Tuning an antibody Fv against a Klebsiella AraC family regulator

The target is an AraC family transcriptional regulator from Klebsiella, possibly just one domain of the full protein. The site spans a largely hydrophobic stretch of helix, the loop beside it, and neighbouring strands that mix nonpolar and charged side chains.

Target sequence: MEQHAGDFSVTVRDVRQLTQTESDLLTLLWVLEGSVNLAVAEGASQPLAADGLAIVNRNRRWSLRSAGANAVMILTLSASWLARLDNAFFAVDYQITPRTRDADDGLRRLMRQLLVSGLVNHPGHYRLEANRWLSEIALLLATRFSQPIASTPRRDTEKMEPENSQRGGADRG

Starting Fv: VH: QVQLKQSDAELVKPGASVKISCKASGYGFTIDVYHWVKQKPEQGLDWIGYIYPLLGVTKYNEKFKDKVTLTADKSSSTASMHLNSLTSEDSAVYFCKRSFGSLEYWGQGTTLTVSS VL: DILMTQSHKFMSTSVGDRVSITCKASQDIHTYLAWYQQKPGRSPKVLIYSASNRYTGVPDRFTGSGSGTDFTLTISNVQSEDLTDYFCQQGFDYPYTFGVGTKLELK

Binder residues are labelled HC (heavy chain) or LC (light chain), and unlabelled residues belong to the target. Numbering runs sequentially along each chain, without an antibody scheme. Nothing here is measured: the structures and binding effects are all computed, so treat them as plausible guesses.

In the starting model, HC Ile31 and HC Leu54 rest on the strands, while HC Thr30 and HC Lys74 engage Glu33. HC Tyr52, HC Leu55 and HC Val57 lie along the helix, and the light chain covers the stretch from Leu119 to Pro123. Each design is made from, and compared with, the best one so far, which I call the working design.

1. If the binder is given HC Leu55Trp + LC Gly91Glu, it is predicted to bind the target far worse. HC Leu55 sits against Arg112 and Leu115, with a backbone hydrogen bond to Arg112, and the backbone of LC Gly91 bonds to Asn121. The variant cannot be placed reliably on the target. Both replacements add bulk at contact points and one adds charge, so either could be responsible.

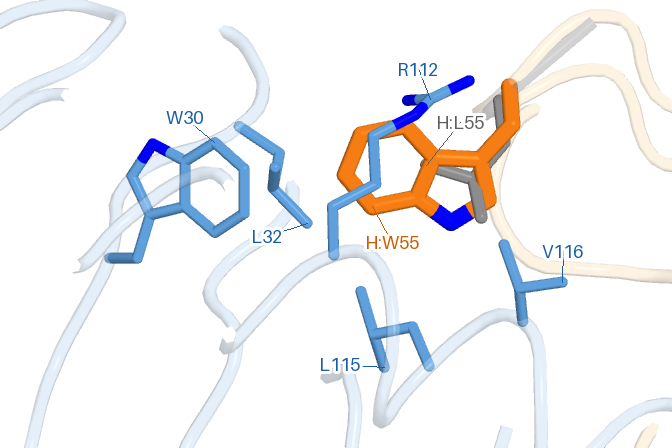
HC Leu55Trp overlaid on the earlier pose near Arg112, Leu115 and Val116, with the old side chain gray, the new one orange and target residues blue. In every panel, a dashed line is a polar contact in that particular model; a bond that most other predictions lack is treated as absent in the text.

2. The HC Leu54Tyr + LC Tyr96Trp form is predicted to grip the target much less tightly. HC Leu54 nestles among Val12, Leu32, Glu33 and Ala71, and LC Tyr96 hydrogen-bonds to Asn121. No dependable binding mode emerges afterwards. Tyrosine may be too large for the leucine's niche, and tryptophan lacks the hydroxyl of the residue it replaces, but the two effects cannot be separated.

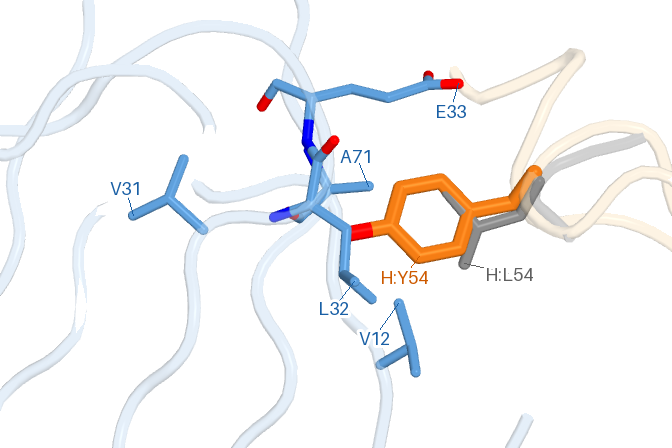
HC Leu54Tyr overlaid on the earlier pose, with Val12, Leu32, Glu33 and Ala71.

3. Predicted affinity for the HC Leu54Lys variant goes down sharply. You might expect lysine to pair with Glu33, yet the well-defined leucine contacts give way to an uncertain complex. The likely reason is that Val12, Leu32 and Ala71 form a greasy patch, where burying a charge costs more than a salt bridge could repay.

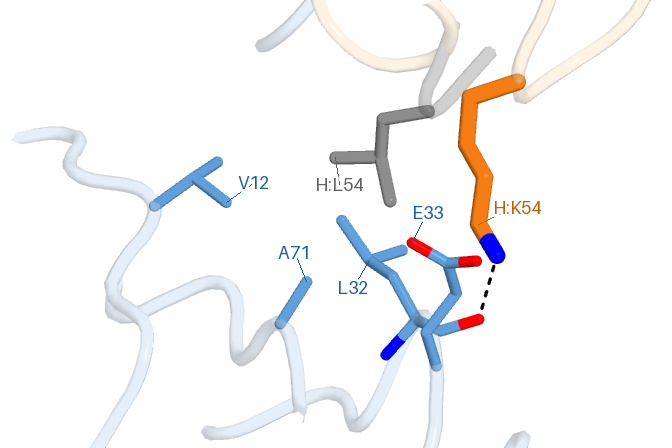
HC Leu54Lys among Val12, Leu32, Glu33 and Ala71.

4. With HC Thr30Ile + LC Asp93Glu, the binder is expected to bind worse. HC Thr30 both touches and hydrogen-bonds to Glu33, whereas LC Asp93 only grazes Asn121. The new contacts are too uncertain to read. Isoleucine keeps threonine's branching but has no hydroxyl to offer a carboxylate, which makes it my first suspect, though the LC replacement may contribute.

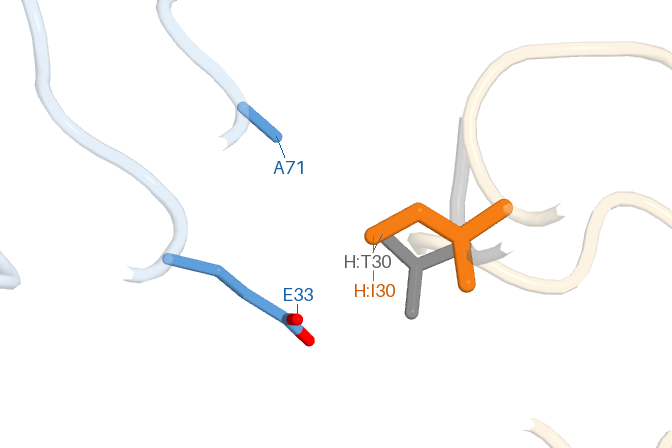
HC Thr30Ile beside Glu33 and Ala71.

5. The HC Tyr27Phe + HC Leu54Pro form is expected to hold the target far less tightly. HC Tyr27 lies at the fringe, just reaching Asp14 and Arg16, while HC Leu54 covers the nonpolar strand patch. The variant finds no convincing position. Proline has less reach than leucine and constrains the backbone, so it plausibly does more harm than the lost hydroxyl. The starting Fv remains the working design.

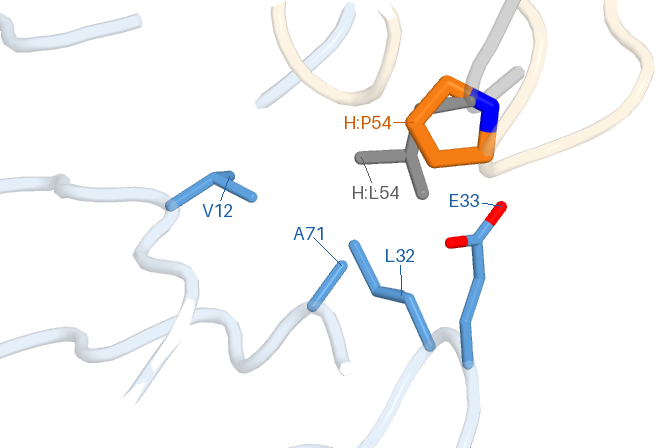
HC Leu54Pro with Val12, Leu32, Glu33 and Ala71.

6. Predicted affinity for the LC His30Gln variant goes up. The histidine has no consistent contact with the target, and the glutamine only brushes Gly124. A flexible, neutral amide may suit this rim, but so faint a contact does not really explain the gain. The replacement joins the working design.

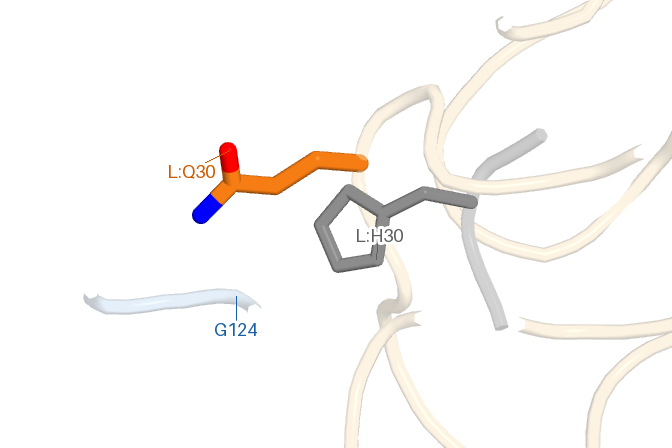
LC His30Gln near Gly124.

7. Given HC Ile31Thr, the binder is predicted to bind the target better. Threonine keeps what isoleucine has: a main-chain hydrogen bond with Met1 and packing against Val12, Arg13 and Ala71. Elsewhere, HC Phe100 gains contact with Glu2 and HC Leu54 loses Val12. My inference is that a smaller, more polar branched residue sits more comfortably beside Arg13 while preserving the backbone geometry. It is carried forward.

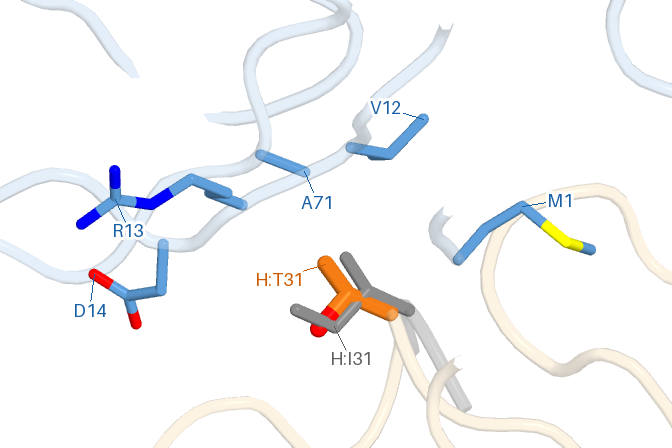
HC Ile31Thr with Met1, Val12, Arg13, Asp14 and Ala71.

8. The HC Tyr27Glu form is modelled as gripping much less tightly. In the working design the tyrosine leans on Arg16, and with glutamate there is no trustworthy docked arrangement. A salt bridge to Arg16 looks possible on paper, but Asp14 is also close. Repulsion from that acid, perhaps together with the lost ring packing, could account for the drop.

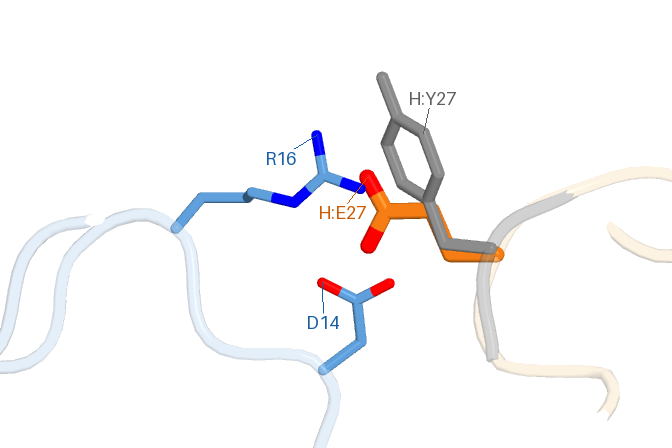
HC Tyr27Glu overlaid on the earlier pose, next to Asp14 and Arg16.

9. Computed affinity for the HC Gly101Leu variant falls steeply. This CDR-H3 glycine makes only glancing contact with Glu2, and the leucine version has no clear placement. Glycine may allow a backbone shape or close approach that leucine cannot, which could matter for seating the adjacent HC Phe100. The glycine stays.

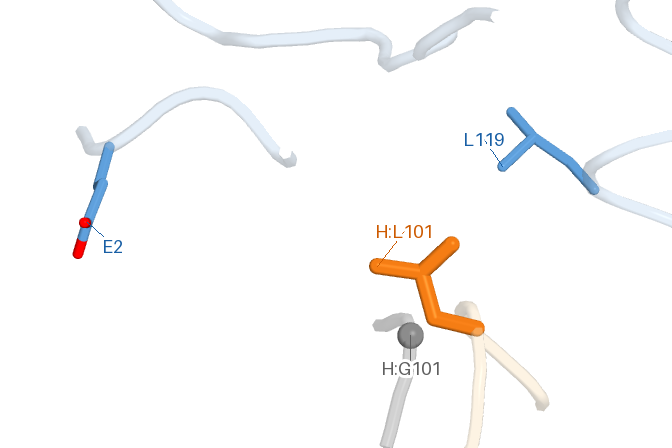
HC Gly101Leu with Glu2 and Leu119.

10. If the binder receives HC Val33Gln + LC Gly91Ser, it is expected to bind better. Direct contacts hardly change: HC Val33 skims Met1 and Leu119, the glutamine skims only Leu119, and LC position 91 stays just within reach of Pro123. The differences lie mostly around them. HC Val57 picks up Leu119, and LC Phe92 trades His125 for packing and a backbone hydrogen bond with His122. Meanwhile HC Tyr50 stops packing against Leu119, as does HC Leu55 against Arg112. This suggests an indirect resettling that cannot be credited to either replacement alone. Both are kept.

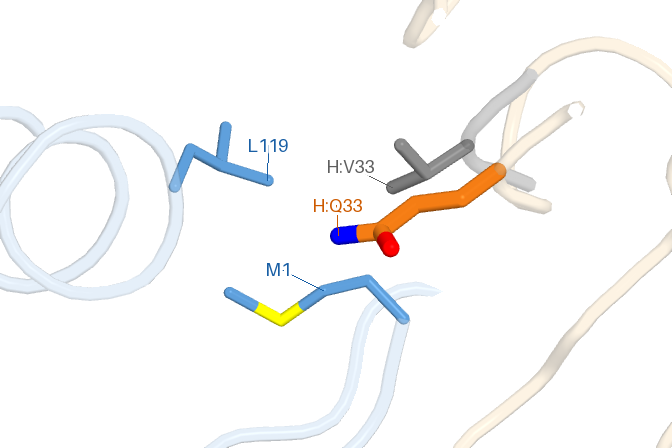
HC Val33Gln near Met1 and Leu119.

11. The HC Tyr27Asn + HC Lys59Met form is predicted to grip more tightly. HC Tyr27 by now rests on both Asp14 and Arg16, and asparagine keeps the Arg16 contact while adding a hydrogen bond to it. HC Lys59 bonds to the backbone of Val120, whereas methionine packs against that valine. LC Tyr94 also gains Val120, LC Tyr32 moves from Gly124 to Pro123, and LC Phe92 loses its backbone bonds to His122 and Gly124. Either replacement could help: a neutral amide can engage arginine without repelling Asp14, and methionine suits a nonpolar neighbour. Both enter the working design.

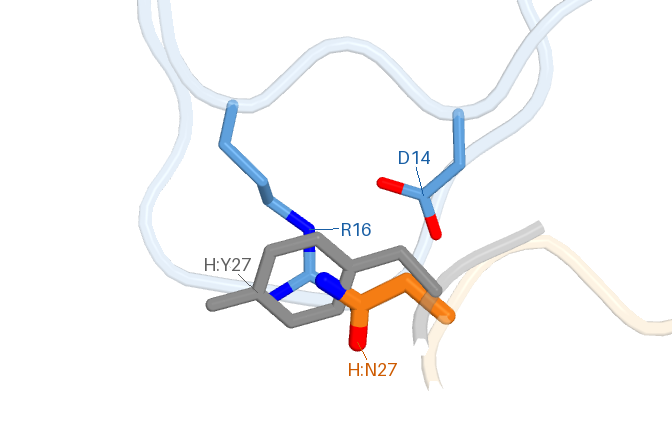
HC Tyr27Asn beside Asp14 and Arg16.

12. Predicted affinity for the HC Asp32Glu + HC Leu54Tyr variant drops a long way. HC Asp32 has no stable partner on the target, while HC Leu54 still presses on Leu32, Glu33 and Ala71. The variant's position is unresolved. As in design 2, crowding by tyrosine is a reasonable reading, although neither design tests it alone.

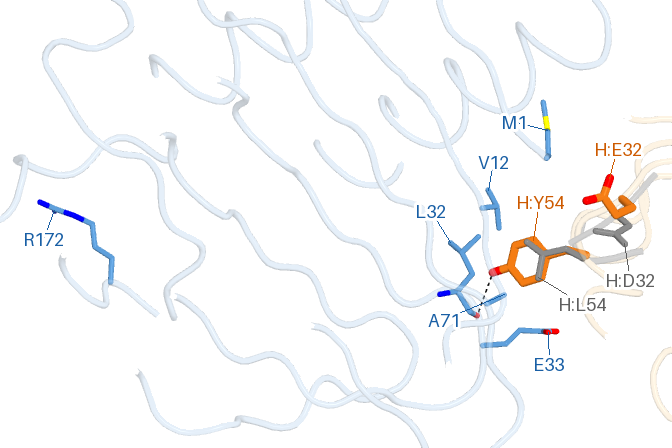
HC Asp32Glu + HC Leu54Tyr with Met1, Val12, Leu32, Glu33, Ala71 and Arg172.

13. With HC Asp32Trp + HC Arg98Gln, the binder is predicted to bind far worse. Neither position steadily touches the target, before or after. Even so, HC Phe100 loses Arg13, LC Asp93 loses His122, and LC Tyr32 slips from Pro123 to Gly124. New backbone hydrogen bonds, from HC Gly28 to Asp14 and LC Phe92 to Gly124, apparently do not compensate. The original charged residues may support the HC loops from within, but that is conjecture.

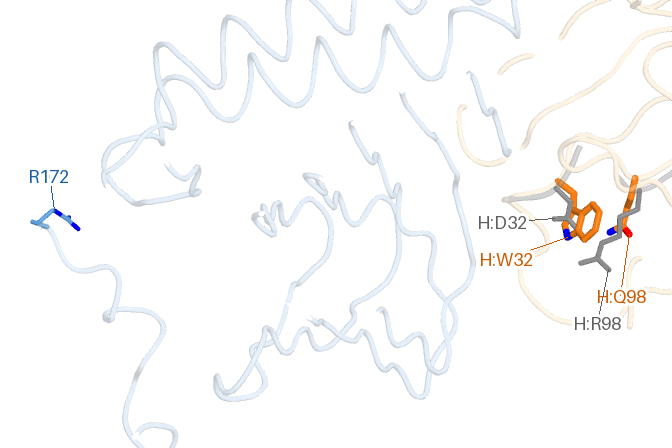
HC Asp32Trp + HC Arg98Gln with Arg172.

14. The HC Leu55Ile + LC Asp93Asn form is expected to grip far less tightly. HC Leu55 contacts Leu115, isoleucine reaches Arg112 and Leu119 as well, and LC position 93 stays against His122. Those contacts do not explain the loss. The binder does shift on the target, possibly because of the altered branching or the missing negative charge. Neither replacement is kept.

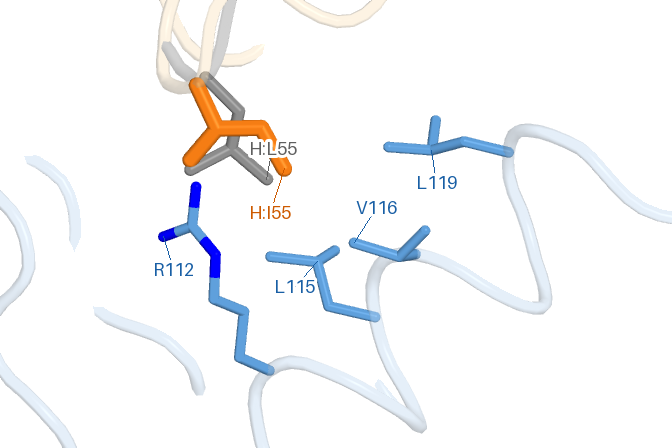
HC Leu55Ile with Arg112, Leu115, Val116 and Leu119.

The best overall is design 11, which has a confidently modelled interface and is predicted to bind far better than the starting Fv. It carries HC Tyr27Asn + HC Ile31Thr + HC Val33Gln + HC Lys59Met + LC His30Gln + LC Gly91Ser.

Final Fv: VH: QVQLKQSDAELVKPGASVKISCKASGNGFTTDQYHWVKQKPEQGLDWIGYIYPLLGVTMYNEKFKDKVTLTADKSSSTASMHLNSLTSEDSAVYFCKRSFGSLEYWGQGTTLTVSS VL: DILMTQSHKFMSTSVGDRVSITCKASQDIQTYLAWYQQKPGRSPKVLIYSASNRYTGVPDRFTGSGSGTDFTLTISNVQSEDLTDYFCQQSFDYPYTFGVGTKLELK

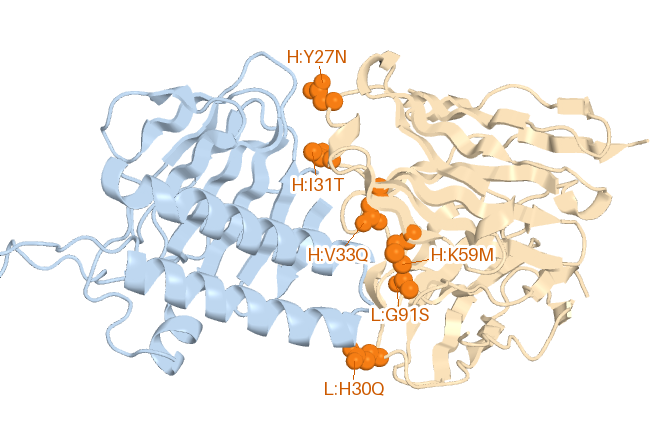
The whole final complex, with the target pale blue, the binder pale orange and side chains that differ from the start as orange spheres.

So what does this target want? The predictions favor a hydrophobic centre built from CDR-H2: HC Leu54 on Leu32 and Ala71, HC Leu55 on Leu115, HC Tyr52 and HC Val57 on Leu119, and HC Met59 on Val120. Aromatic residues extend it. HC Phe100 covers Met1, Glu2, Arg13 and Arg172, LC Tyr32 and LC Phe92 meet Pro123, and HC Tyr50 and LC Tyr94 hydrogen-bond to the Leu119 backbone.

Along the charged edge, they favor small, neutral, polar side chains: HC Asn27 for Arg16, HC Thr30 for Glu33, and HC Thr31 beside Arg13 with its backbone bonded to Met1. The framework residue HC Lys74 adds a salt bridge to Glu33.

The clearest things to avoid, each tested alone, are lysine at HC 54, glutamate at HC 27 and leucine at HC 101. Paired replacements also argue, less directly, for keeping both CDR-H2 leucines, HC Thr30 and LC Asp93, along with HC Asp32 and HC Arg98 despite their lack of steady target contact. On this surface, neither a nearby opposite charge nor extra contacts guarantees better predicted binding.